# Mutating a nanobody against BolA

The surface that this nanobody covers on the BolA protein from Pseudomonadota spans a helical face, the neighboring β-strands and nearby loops. It mixes hydrophobic side chains with arginines and histidines. All the effects described here are computed, by assessing the interface in predicted structures, and neither the structures nor the outcomes are measured.

Target sequence: MGMKDAIAAKLTAGLSPTHLSVTDESDRHIGHSGWREGGETHFRVDITSPAFAGKSRIERHRMVNALLAEEFARGMHALAVTARAPGE

Starting nanobody: QLQLQESGPGLVKPSETLSLTCTVSGGSIDDDDYQWSWIRQPPGKGLEWIGHILFGEFTIYNPSLKNRVTISVDTSKNQFSLKLSSVTAADTAVYYCARFDLDYLFEDSRGQGTLVTVSS

Residues are numbered sequentially along each chain, not by an antibody scheme. Every mutation is in the nanobody, and each mutant is compared with the baseline, the best design so far.

1. D103S replaces a CDR3 aspartate whose backbone hydrogen-bonds to target R44. Predicted affinity is about the same, so the baseline stays. Serine keeps the bond, and a link made through the backbone probably depends little on the side chain.

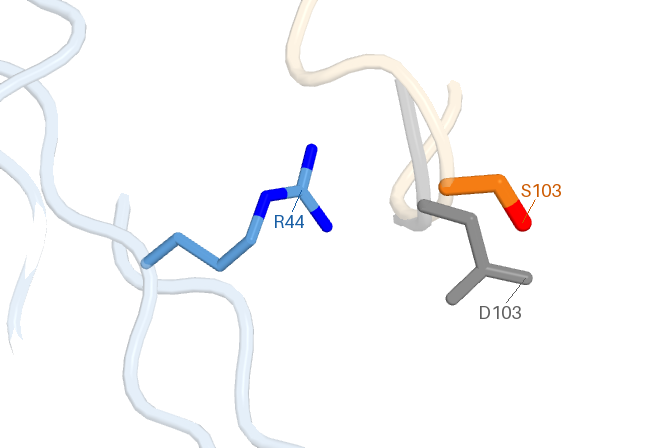
D103S beside target R44, with the old side chain overlaid in gray, the new one in orange and the target in blue. These views use one predicted model apiece and draw its polar contacts as dashes; the text goes by what most predictions agree on, which may be fewer bonds.

2. D32N removes the charge from a CDR1 residue that rests against target I58. The mutation is predicted to be harmless but brings no gain, and is not kept. Asparagine only grazes target R57, which suggests that neither the charge nor the original packing contributes much.

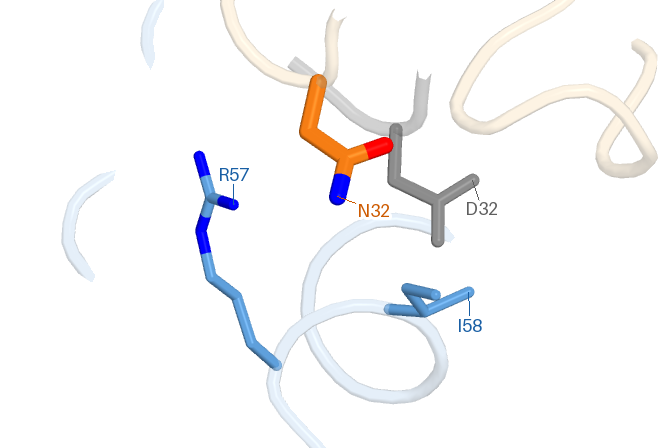
D32N with target R57 and I58.

3. E57G strips the side chain from a CDR2 glutamate that forms a salt bridge with target R62. The computed effect is neutral, and E57 stays. The bridge disappears, while nanobody W49 and I60 gain contacts with target A69 and A66. Either the bridge is worth little or shifts in packing offset its loss.

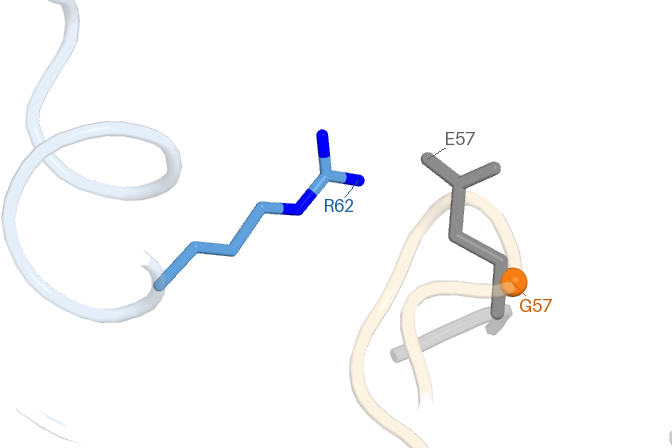
E57G with target R62.

4. D103Q puts a longer, uncharged side chain on the residue whose backbone bonds to target R44. Predicted affinity hardly moves, leaving the baseline as it is. The bond survives, as it does with serine, again suggesting that the side chain matters little.

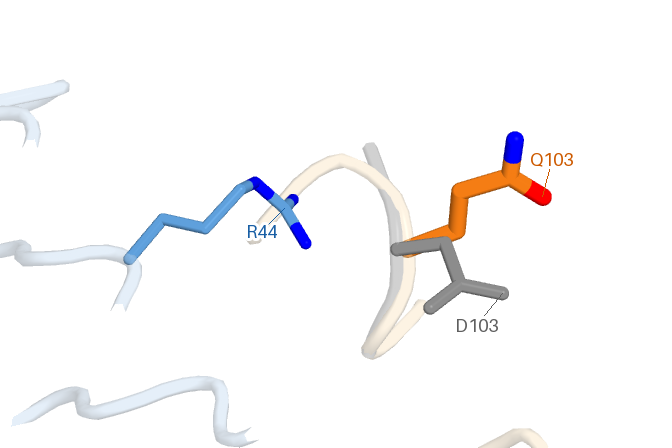
D103Q near target R44, with the old nanobody superimposed on the new pose.

5. H52I exchanges a CDR2 histidine lying against target F72 for a branched hydrocarbon. This is computed to be neither favorable nor unfavorable, and H52 remains. Isoleucine loses that contact and only brushes target H77, so the meeting of the two rings seems dispensable.

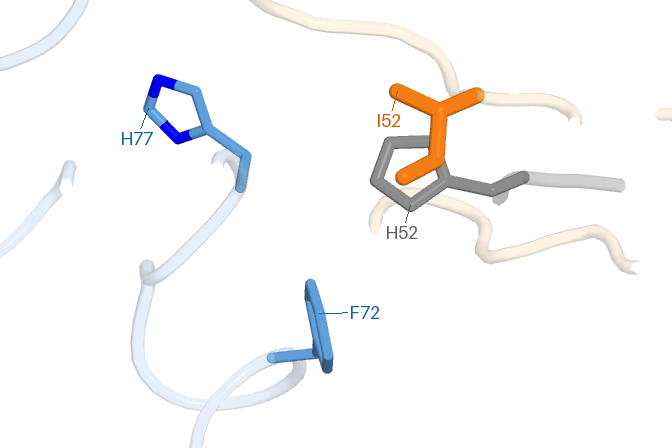
H52I with target F72 and H77.

6. Y104H shrinks a CDR3 ring that sits just within reach of target H29 and R44. With predicted affinity essentially unchanged, the mutant is set aside. Histidine is similarly peripheral to both residues and to target R28, so there is probably little interaction to lose.

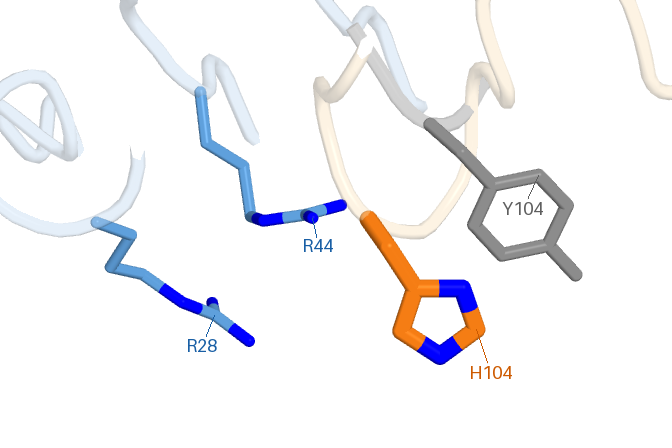
Y104H with target R28 and R44.

7. F55Y adds a hydroxyl to a CDR2 ring that lies against target I58 and H61. The addition is predicted to be harmless, no more, and is not adopted. Tyrosine keeps the packing and hydrogen-bonds to H61, but nanobody W49 and H52 lose contact with target F72. These changes may cancel out.

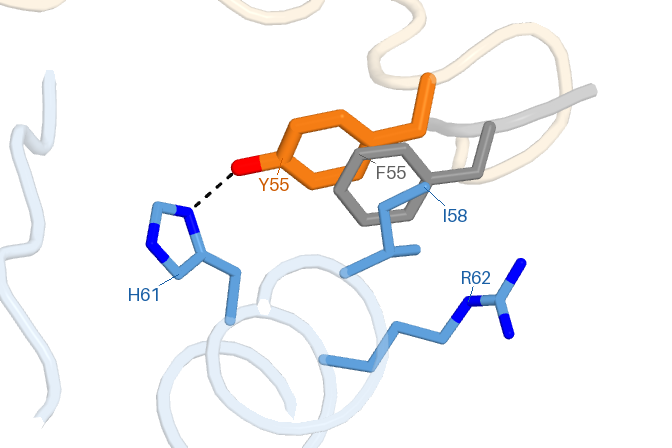
F55Y with target I58, H61 and R62.

8. F55L swaps the same ring, in contact with target I58 and H61, for an aliphatic side chain. Predicted affinity holds level, and F55 stays. Leucine retains I58, while nanobody L102 now meets target H61. A smaller hydrophobic residue appears sufficient here.

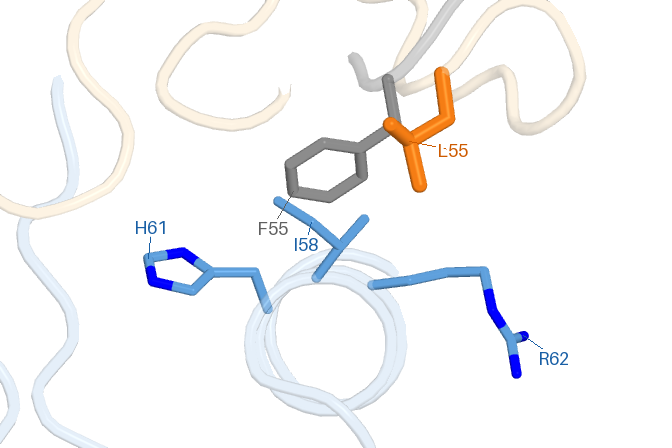
F55L with target I58, H61 and R62.

9. D103M places a flexible, nonpolar residue where the backbone bonds to target R44. The computed result matches the baseline, which is retained. Methionine preserves the bond, as serine and glutamine do, consistent with a position that accepts very different chemistries.

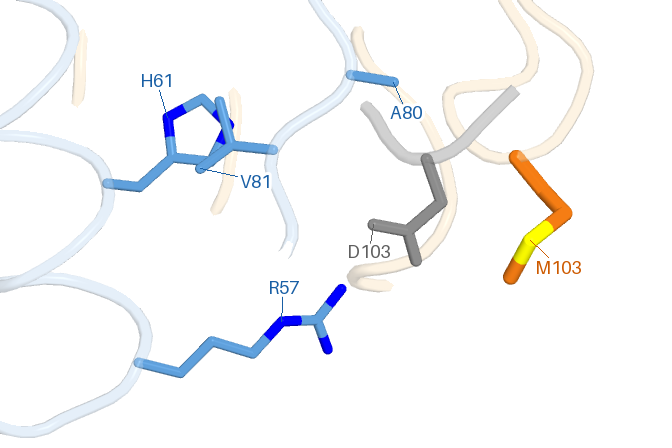
D103M with target R57, H61, A80 and V81.

10. F100N replaces a CDR3 phenylalanine pressed against target H77 with a small amide. Predicted affinity is much higher, and this mutant becomes the baseline. Asparagine only skims target H77 and A78, but contacts shift elsewhere. Nanobody H52 gains a hydrogen bond to target N65, and nanobody W49 and I60 reach target A69 and A66, while some other packing is lost. Removing the bulky ring may let the nanobody settle better against the helical face.

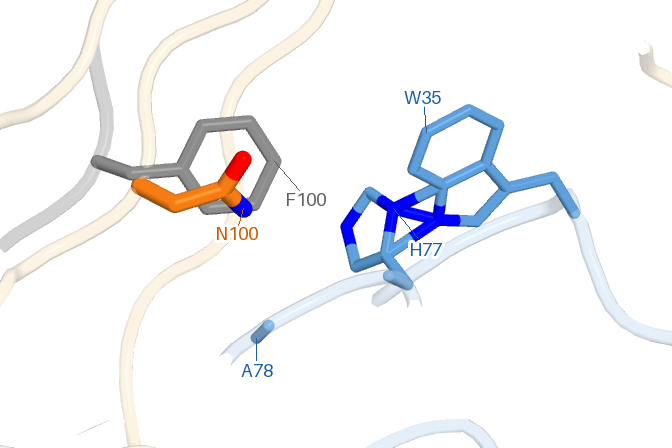
F100N with target W35, H77 and A78.

11. F55R introduces a positive charge in place of the ring touching target I58 and H61. It is computed to be strongly unfavorable and is dropped. Arginine keeps I58 but loses H61, which gains a hydrogen bond from the backbone of nanobody L102. Leucine loses the same packing without penalty on the earlier baseline, so the likelier cause is the charge, near target R57 and R62.

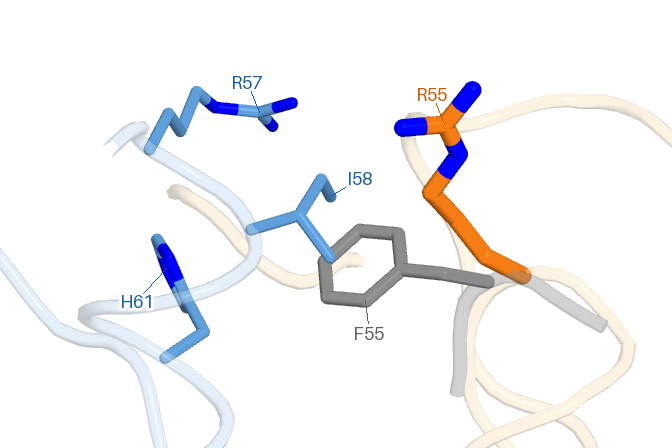
F55R with target R57, I58 and H61.

12. F58Q turns a CDR2 ring that leans on target R62 into a polar amide. Predicted affinity is lower, so F58 stays. Glutamine still touches R62, and the contacts do not explain the decline. A broad aromatic face may simply suit arginine better.

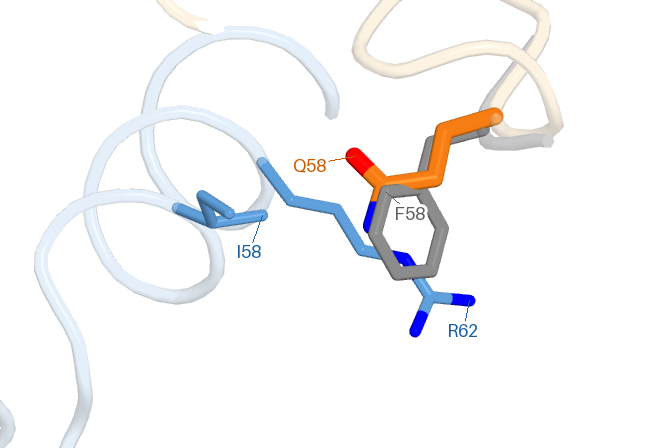
F58Q with target I58 and R62.

13. L105D puts an acid in place of a CDR3 leucine nestled among target E25, H42, F43, R44, A78, L79 and A80. The mutation is predicted to be harmful and is discarded. Aspartate gives up that packing and sits close to the negative E25. Lost hydrophobic contact and charge repulsion probably outweigh a salt bridge regained between nanobody E57 and target R62.

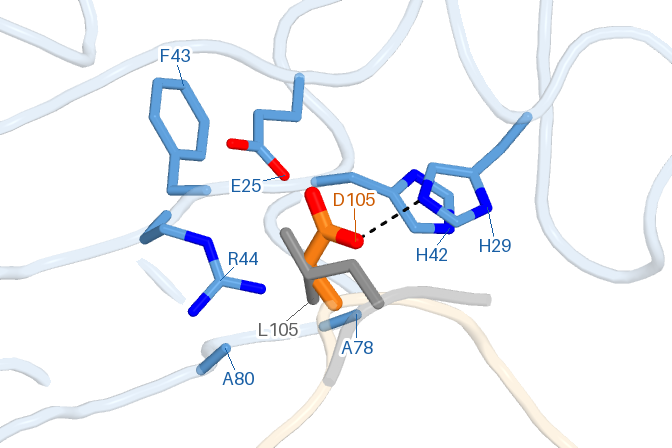
L105D with target E25, H29, H42, F43, R44, A78 and A80.

14. L102V shortens a CDR3 residue that touches target H61 and shares a backbone-to-backbone hydrogen bond with target V81. Predicted affinity is higher, and V102 joins the baseline. Both interactions persist, so the contacts offer no clear explanation. Valine's β-branched shape favors an extended backbone, which might steady the pairing with the target strand.

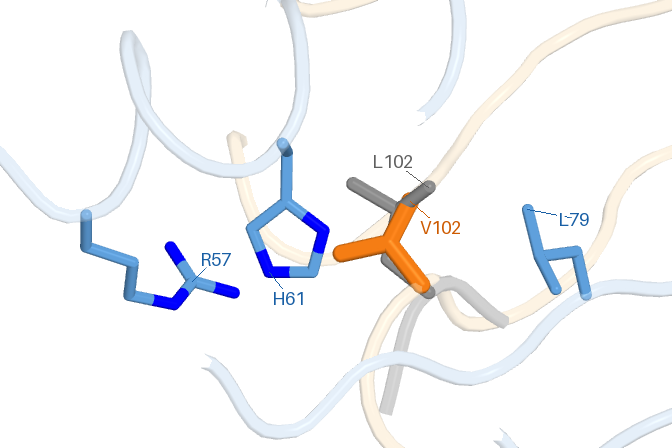
L102V with target R57, H61 and L79.

15. Q35Y enlarges a CDR1 residue that makes only glancing contact with target N65, F72 and H77. The change is predicted to be helpful and is carried forward. Tyrosine hydrogen-bonds to the backbone of target L79, although nanobody R110 loses its packing against target W35. The rigid ring likely delivers its hydroxyl to a strand that glutamine does not engage.

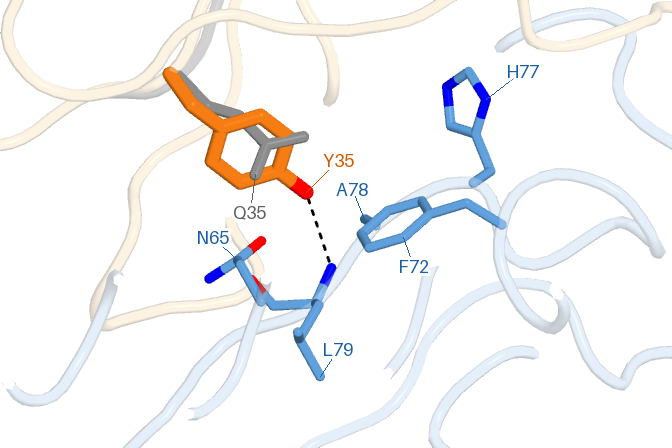
Q35Y with target N65, F72, H77, A78 and L79.

16. N100T substitutes a β-branched alcohol for the asparagine at the fringe of target H77 and A78. Predicted affinity is far lower, and the baseline keeps N100. Threonine packs against A78, and nanobody D103 loses a hydrogen bond to target H61. Since phenylalanine also fares poorly here, the site may need asparagine's particular shape and polarity rather than just a small residue.

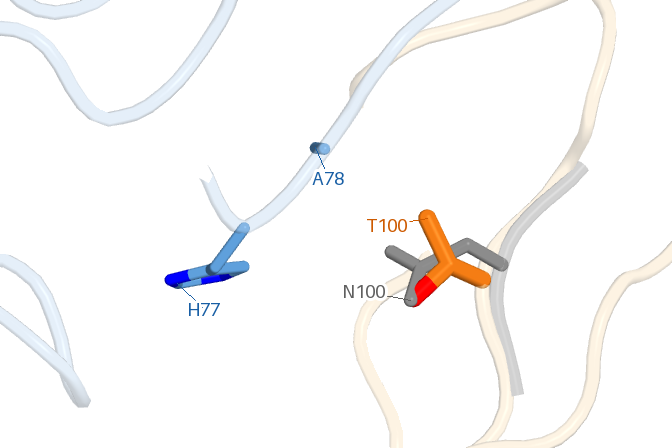
N100T with target H77 and A78.

17. Y35I replaces the tyrosine bonded to the backbone of target L79 with a shorter, nonpolar residue. This is computed to be very unfavorable, so Y35 remains. Isoleucine finds no consistent partner on the target, and nanobody L105 loses contact with target R44. Like glutamine, it probably lacks the reach of tyrosine, and its side chain cannot form hydrogen bonds.

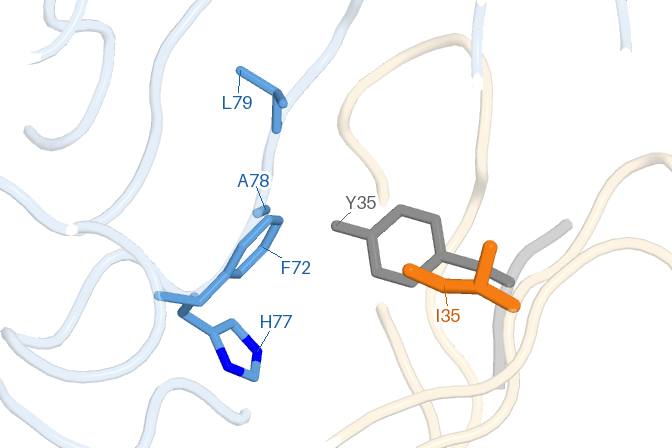
Y35I with target F72, H77, A78 and L79.

The best design overall is Q35Y+F100N+L102V. Its predicted affinity is much higher than that of the starting nanobody, and its interface is modelled with confidence.

Final nanobody: QLQLQESGPGLVKPSETLSLTCTVSGGSIDDDDYYWSWIRQPPGKGLEWIGHILFGEFTIYNPSLKNRVTISVDTSKNQFSLKLSSVTAADTAVYYCARNDVDYLFEDSRGQGTLVTVSS

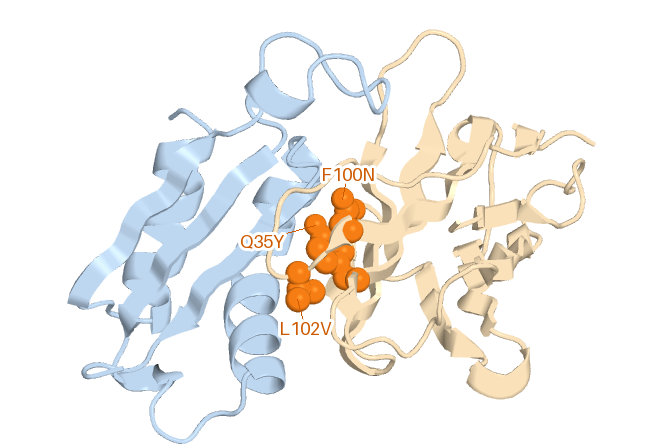
The whole final complex, with BolA in pale blue, the nanobody in pale orange and the side chains of Q35Y+F100N+L102V as orange spheres.

Along BolA's strands, the predictions favor a binder that combines hydrogen bonds to the target backbone with hydrophobic packing. That means tyrosine at nanobody position 35 to reach target L79, valine at 102 to pair with target V81, and leucine at 105 to cover the patch around target F43 and A80. At nanobody position 100 they strongly favor asparagine over phenylalanine or threonine, even though it makes little direct contact.

On the helical face, the predictions favor an uncharged, largely hydrophobic side chain at nanobody position 55, against target I58, and phenylalanine over glutamine at 58, against target R62. Nanobody D33, W49, L54 and I60 also meet this face, though no mutant tests them. Positions 32, 52, 57, 103 and 104 tolerate the substitutions tried on the starting nanobody. The models argue against a positive charge at 55, an acid at 105 near target E25, and a short nonpolar side chain at 35.